The starting design is a 66-residue minibinder that lays a sheet of strands against the UPF0102 protein C0608_06660 from a Deltaproteobacteria bacterium.

Target sequence: MRGKGGISGAAGEELAAEHLKSSGYRIVERNWRCRQGELDIVAVDGKTLVFVEVKARGAGARTTPLEAVDLYKQRKLIKAAKQYISEKSLGNVGARFDVVTVTQGCDSPVVEIIADAFMLEGGWE

Starting binder sequence: MRIVARRGDRGLAILYNPDEDDVLVRYEDEDGEPAVAAFTLEELGLPPDPTDEELVDAVERAIAAQ

A model of the two together, with the target as the first chain:
Amino acid sequence: MRGKGGISGAAGEELAAEHLKSSGYRIVERNWRCRQGELDIVAVDGKTLVFVEVKARGAGARTTPLEAVDLYKQRKLIKAAKQYISEKSLGNVGARFDVVTVTQGCDSPVVEIIADAFMLEGGWE
Amino acid sequence: MRIVARRGDRGLAILYNPDEDDVLVRYEDEDGEPAVAAFTLEELGLPPDPTDEELVDAVERAIAAQ
Repeated sequence: MRGKGGISGAAGEELAAEHLKSSGYRIVERNWRCRQGELDIVAVDGKTLVFVEVKARGAGARTTPLEAVDLYKQRKLIKAAKQYISEKSLGNVGARFDVVTVTQGCDSPVVEIIADAFMLEGGWE
Repeated sequence: MRIVARRGDRGLAILYNPDEDDVLVRYEDEDGEPAVAAFTLEELGLPPDPTDEELVDAVERAIAAQ
């Protein structure tokens, strides 16, 4: 939970959505939930289905792009993504996982897209 | 979103979200590879609340134009 000087989850997602759109992404779903987990943003980039995880960070938490999503969270995201694809009858479509970081700056938030932030070992299987 | 059409022989699926007036499409490209695209109704040249046939026709034209 962020303090009063930080960015709320809802505000951070809105900033991420705006940045994704300005970067050529087409957002098709937000805050989708299933029993397996939840997906912050589902988008299309070119011909690719993209699942975007939004990470809000407080002031001073800038720096090295790390695997911002641990392996447990990655597995949950993959399961939720598979459920999304199944429920929407999208078939054997490939997908990519991106991360958008929203970092509180002194004057304004800094928004970054980390494309292809993590991958399924061995594909979608 | 709701599914408007499925064409197994073309791998086409069209999903329409009437709340946002947007459309998600799954199709097979010219190489037979699965692909997705997204459109607004405005980009498809369609009014609000299009019929399923209007959606299918507009999407097929848009995909062919890509």

Every structure and binding outcome described here comes from computation rather than experiment.

On the binder's fourth strand, V36 makes a backbone hydrogen bond with target K47 and rests against target V44, T48 and L49. On the third strand, L24 reaches the hydrophobic target residues V28 and L90. Two salt bridges flank these contacts, joining binder D29 to target K47 and binder E43 to target R26. Each round edits the parent sequence, meaning the best design so far.

Round 1 makes the edit A13T on the binder's second strand, where alanine only grazes target S89. The A13T variant is predicted to bind more strongly. Threonine forms a hydrogen bond to the backbone of S89, and the likely benefit is a small polar group placed where a partner is already within reach. A13T joins the parent sequence.

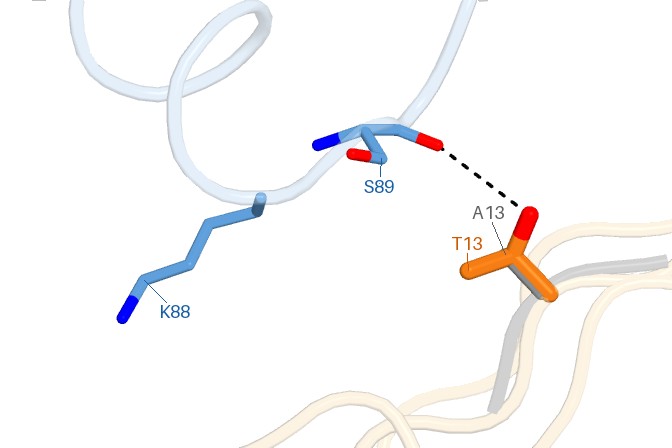
A13T beside target K88 and S89, with the old side chain in gray, the new one in orange and target residues in blue. These views use one predicted model apiece and draw its polar contacts as dashes; the text counts only contacts that most of the models share.

Round 2 tries L15H on the same strand, replacing a leucine that lies against target K88. Under L15H, the predicted affinity moves downward. Histidine still touches K88 and adds a hydrogen bond to its backbone, but binder T13 loses its bond to target S89, and binder M1 and L24 leave target V28. One new bond apparently cannot repay the disturbance to neighboring contacts.

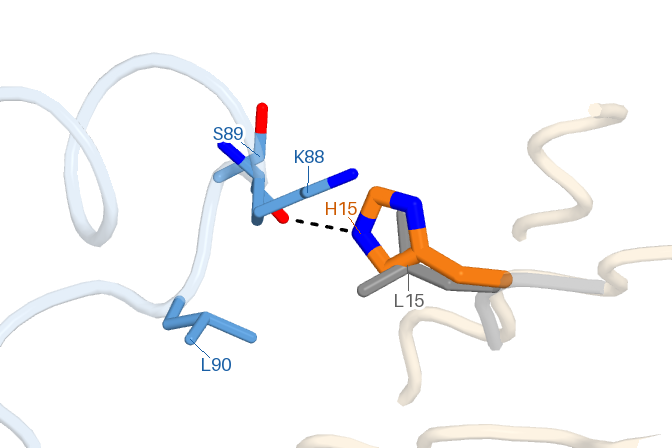
L15H with target K88, S89 and L90.

Round 3 introduces P34H on the fourth strand, where proline touches the target loop residues N92 and V93. With this edit, the binder is expected to bind less strongly. Histidine keeps only N92, and although binder V36 picks up V93, binder R26 loses a hydrogen bond to N92. A polar ring may suit this partly hydrophobic spot less well than proline does.

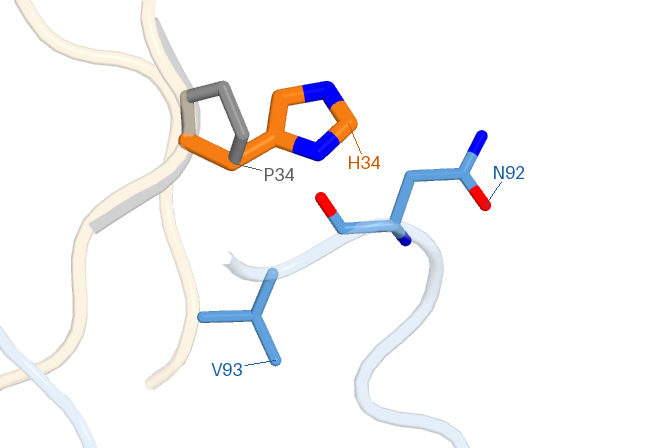
P34H next to target N92 and V93.

Round 4 combines R26K and A35M. Binder R26, on the third strand, lies against target L90 and hydrogen bonds to its backbone and to target N92, while binder A35 touches target K47. This variant is predicted to bind far less strongly. Lysine retains the L90 contact but neither bond, and methionine still touches K47, which loses its salt bridge to binder D29. The missing polar links may account for the drop, though this round cannot divide it between the edits.

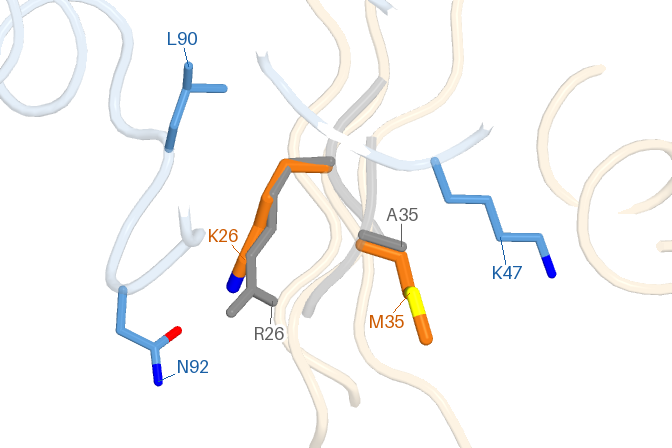
R26K and A35M with target K47, L90 and N92.

Round 5 pairs D29N with A38G. The aspartate forms the salt bridge to target K47, and the alanine, on the fourth strand, sits against target R26 and V44. Under these edits, the computed affinity moves sharply downward. Asparagine finds no lasting partner, glycine makes only glancing contacts, and binder V36 loses V44. Removing a charge and a methyl group together seems to outweigh new contacts elsewhere, including those between binder N17 and target V28.

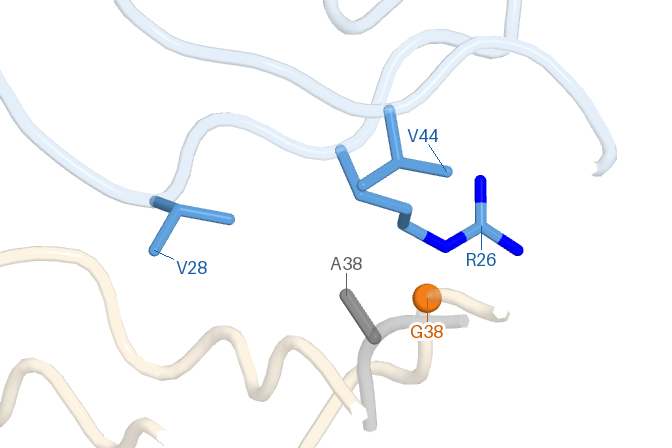
A38G beside target R26, V28 and V44.

Round 6 makes the edit V36I, adding one carbon to the valine that meets target V44, T48 and L49. So edited, the binder is predicted to bind much less strongly. Isoleucine keeps V44 and the backbone bond to target K47, but trades T48 and L49 for target V93. Binder D29 loses its salt bridge, and binder R26 its bond to target N92. The space where the backbones meet appears closely fitted to valine.

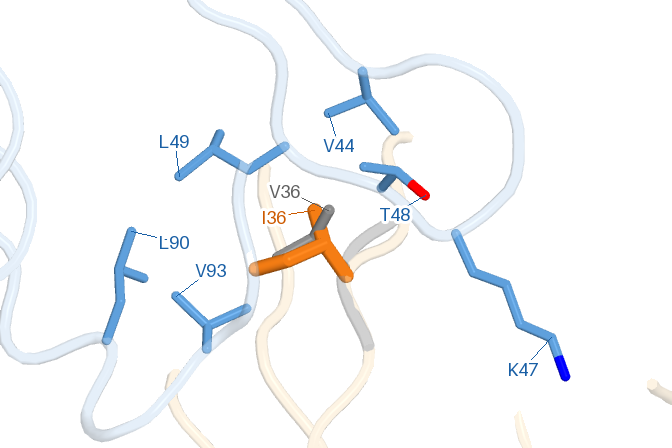
V36I among target V44, K47, T48, L49, L90 and V93.

Round 7 tests E43N in a binder loop, where glutamate pairs with target R26. The E43N variant is expected to bind less strongly. Asparagine still hydrogen bonds to the arginine, but a short, neutral amide cannot form a salt bridge. With no other contact changing, the lost charge attraction is the likely cause.

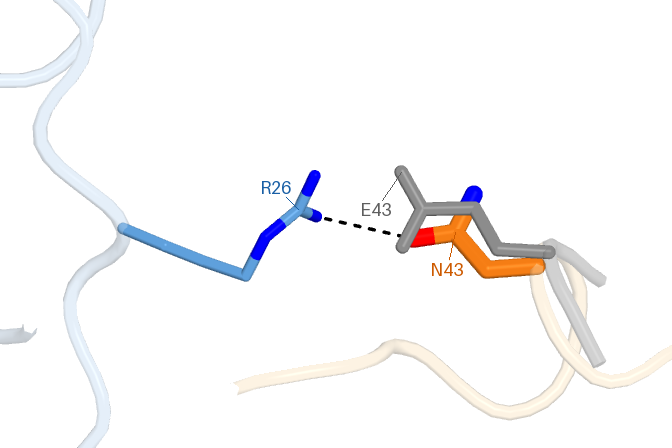
E43N facing target R26.

Round 8 applies L24I to the leucine that spans target V28 and L90. Under L24I, the modelled affinity falls steeply. Isoleucine touches V28 but no longer L90, while binder M1 loses V28 and binder V36 loses target T48. The two side chains are the same size, so shape is the probable explanation: isoleucine branches closer to the backbone and may not spread across the patch.

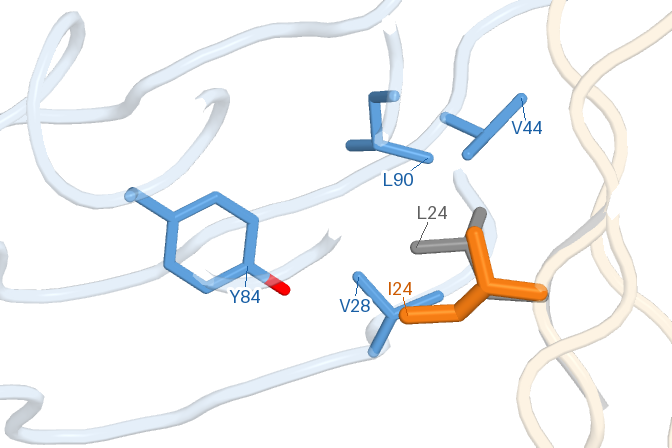
L24I with target V28, V44, Y84 and L90.

Round 9 changes two neighbors through A35Y and V36Q. The alanine touches target K47, and the valine bonds to that residue's backbone while contacting target V44, T48 and L49. With both edits, the binder is expected to bind far less strongly. No reliable bound arrangement emerges, so the new contacts are unknown. A polar glutamine at a hydrophobic site could be responsible, as could the bulk of tyrosine.

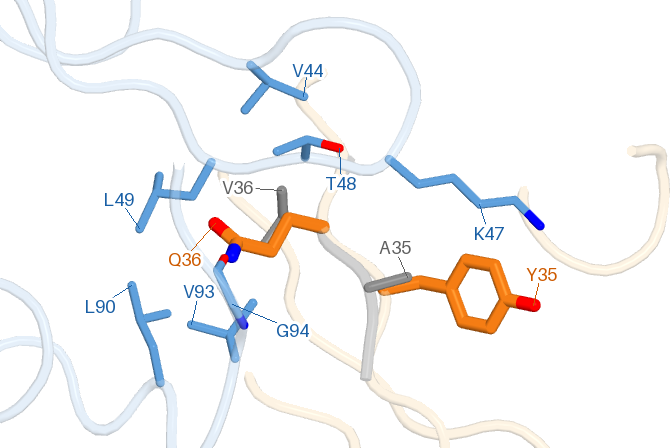
A35Y and V36Q, laid onto the parent's pose, with target V44, K47, T48, L49, L90, V93 and G94.

Round 10 brings P34S and A35E to the same strand, where proline meets target N92 and V93 and alanine meets target K47. The resulting variant is predicted to bind much less strongly. Serine keeps only V93, and binder R26 loses its bond to N92. Glutamate touches K47 without forming a salt bridge, and the existing one from binder D29 disappears. Either edit could be at fault, and placing opposite charges side by side evidently does not ensure that they pair.

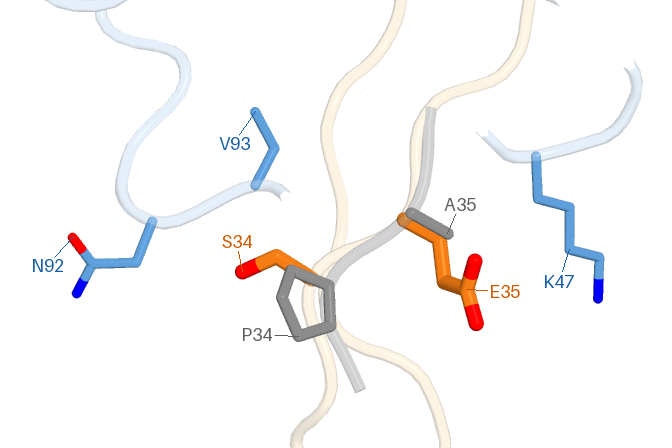
P34S and A35E beside target K47, N92 and V93.

Round 11 makes the edit R26V, replacing the binder arginine that bonds to target L90 and N92. Under R26V, the predicted affinity moves far downward. Valine touches target L90 and V93 but makes neither hydrogen bond, and the polar links from binder T13 and D29 also vanish. A short, branched, nonpolar side chain seems poorly matched to this target loop.

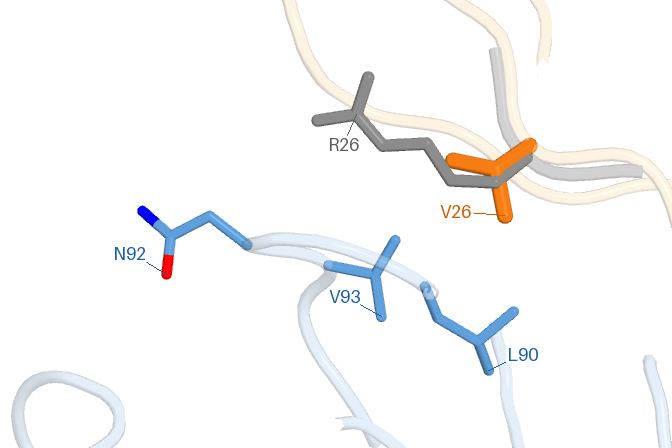
R26V with target L90, N92 and V93.

Round 12 tries Y27L on the third strand, where tyrosine only brushes target K47. Edited in this way, the binder is predicted to bind far less strongly. Leucine has no persistent target contact, while binder M1 and N17 actually gain hydrogen bonds. The contacts do not explain the result, but the tyrosine may support the binder's own fold.

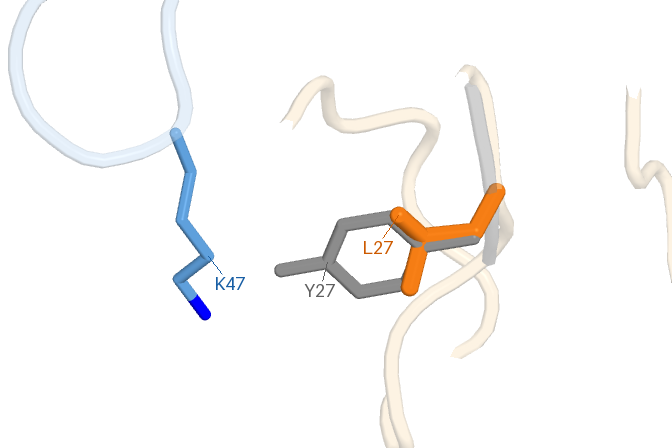
Y27L near target K47.

Round 13 combines V36L with T40S. The valine lies against target V44, T48 and L49, whereas the loop threonine scarcely reaches target R26. This variant is expected to bind less strongly. Serine remains just as peripheral, but leucine contacts only target L49 and V93 and lacks the backbone bond to target K47. Other contacts shift, with both gains and losses. The result fits a preference for valine at position 36, although the edits are not separated.

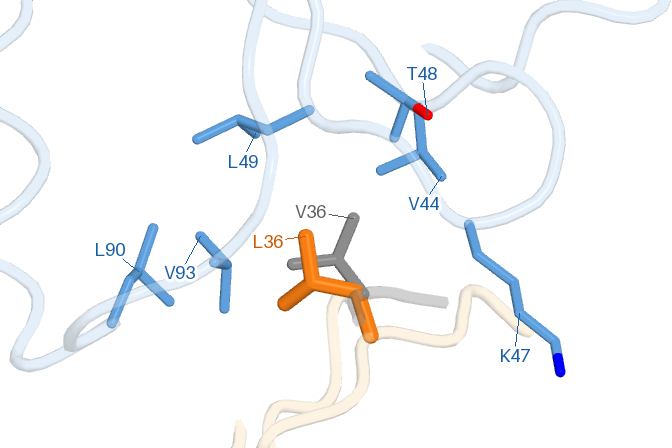
V36L among target V44, K47, T48, L49, L90 and V93.

Round 14 introduces D22V into a parent sequence that still carries only A13T. The aspartate, on the third strand, makes faint contact with target I27. Under D22V, the computed affinity moves upward. Valine settles against target R26 and V28. Binder N17 also bonds to the V28 backbone, binder E20 reaches target R30, and binder M1 reaches target K88. A nonpolar residue that favors strands probably lets this part of the sheet lie closer to the target. D22V is carried forward.

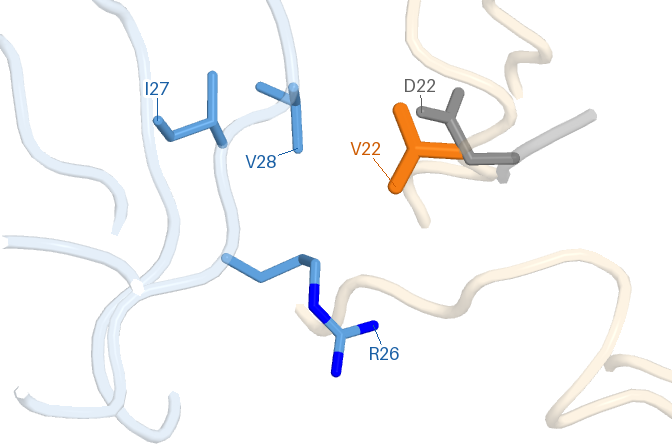
D22V alongside target R26, I27 and V28.

Round 15 pairs L24F with F39Y. The leucine touches target V28 and L90, while binder F39, on the fourth strand, just skims target R26. With these edits, the binder is expected to bind more strongly. The ring of F24 keeps both contacts and adds target V44 and L49. Y39 stays at the margin, and binder V22 loses target R26. Fuller coverage of the hydrophobic patch is a plausible reason, but neither edit is tested alone. Both enter the parent sequence.

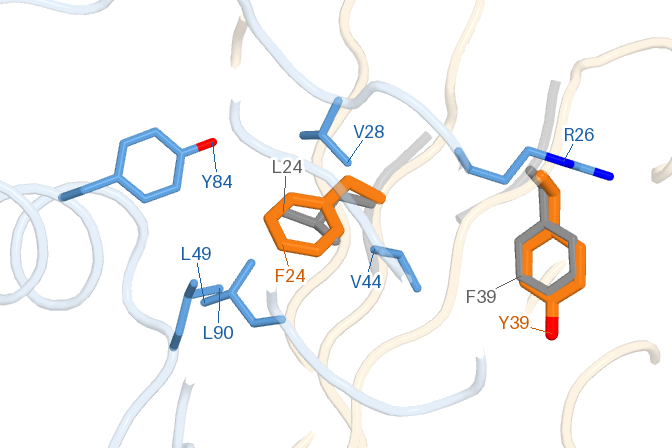
L24F and F39Y with target R26, V28, V44, L49, Y84 and L90.

Round 16 tests R26K by itself, at the binder arginine that still bonds to target N92 and the backbone of target L90. The R26K variant is predicted to bind about as strongly. Lysine lies against L90 without either bond, so those bonds appear dispensable in this parent. Comparison with valine suggests that length or positive charge matters more. The drop in round 4 may reflect A35M or the different parent used there. Arginine is retained.

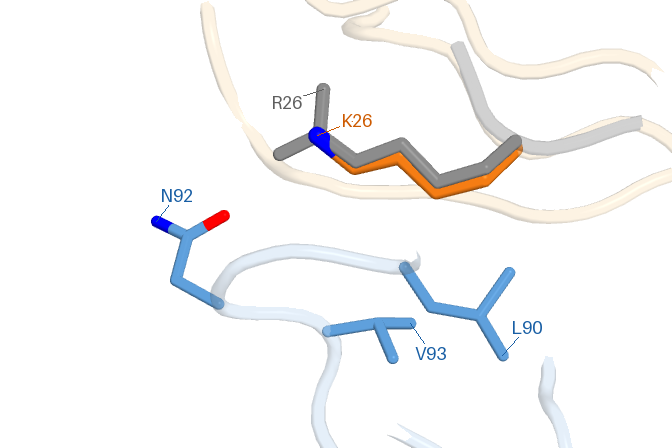
R26K next to target L90, N92 and V93.

Round 17 applies P34L to the proline resting on target N92 and V93. Under P34L, the modelled affinity hardly moves. Leucine keeps both contacts, and binder D29 gains a salt bridge to target K47 as binder R26 loses its bond to N92. Since histidine and serine each kept only one of the two contacts, a nonpolar side chain that spans both may be what this site needs. The parent sequence keeps proline.

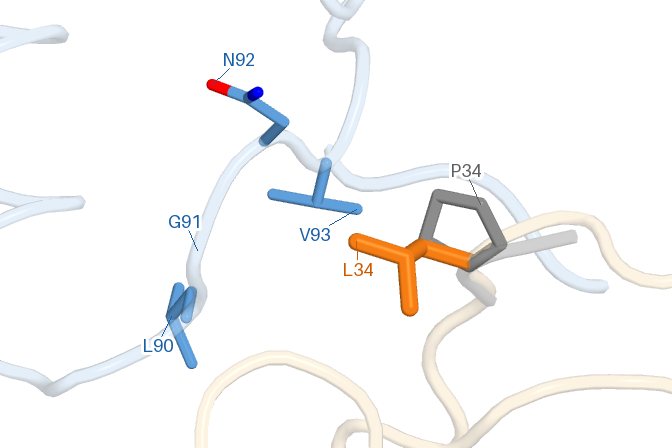
P34L with target L90, G91, N92 and V93.

Round 18 makes the edit Y27D at the tyrosine that lightly touches target K47. With aspartate here, the binder is predicted to bind much less strongly. The new residue holds no stable target contact, and binder R6 and T13 both lose target S89. Two quite different replacements have now been costly, which suggests an indirect role for tyrosine, perhaps in maintaining the shape of the sheet.

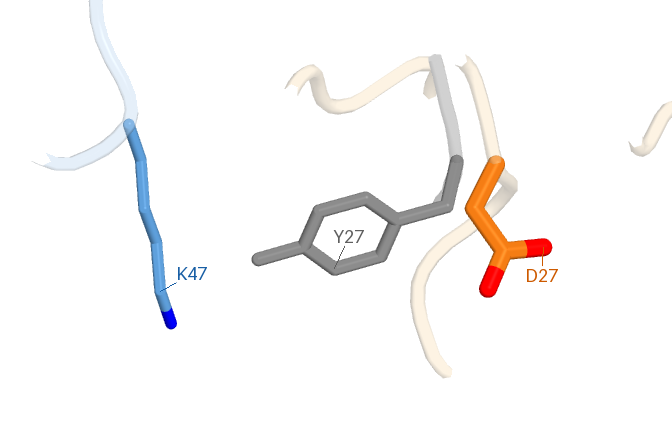
Y27D near target K47.

The best design overall is the one from round 15, which carries A13T, D22V, L24F and F39Y. It is predicted to bind far more strongly than the starting design, and its interface is modelled with confidence.

Final binder sequence: MRIVARRGDRGLTILYNPDEDVVFVRYEDEDGEPAVAAYTLEELGLPPDPTDEELVDAVERAIAAQ

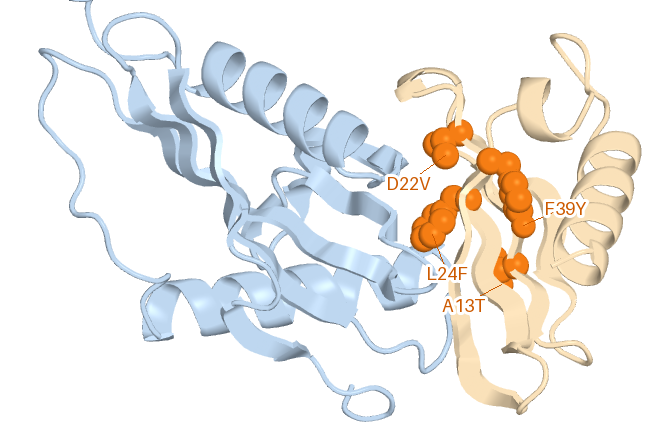
The whole final complex, with the target in pale blue, the binder in pale orange and side chains that differ from the start as orange spheres.

For this target, the predictions favor a binder sheet that covers the hydrophobic patch formed by target V28, V44, L49 and L90. On the binder, this means valine at 22, phenylalanine at 24 (tested only alongside tyrosine at 39), and valine at 36 with its backbone bonded to target K47. Around that center, they favor threonine at 13 for the backbone of target S89, leucine at 15 against target K88, and a negative charge at 43 opposite target R26. The target loop from L90 to V93 is best served by a long, positive side chain at binder position 26 and by proline or leucine at 34.

The predictions argue against isoleucine at binder position 24, larger side chains at 36, valine at 26, histidine at 15 or 34, and replacing Y27 merely because it makes little contact. Binder D29, A35 and A38 are also safest left alone, although the evidence for them comes only from paired edits.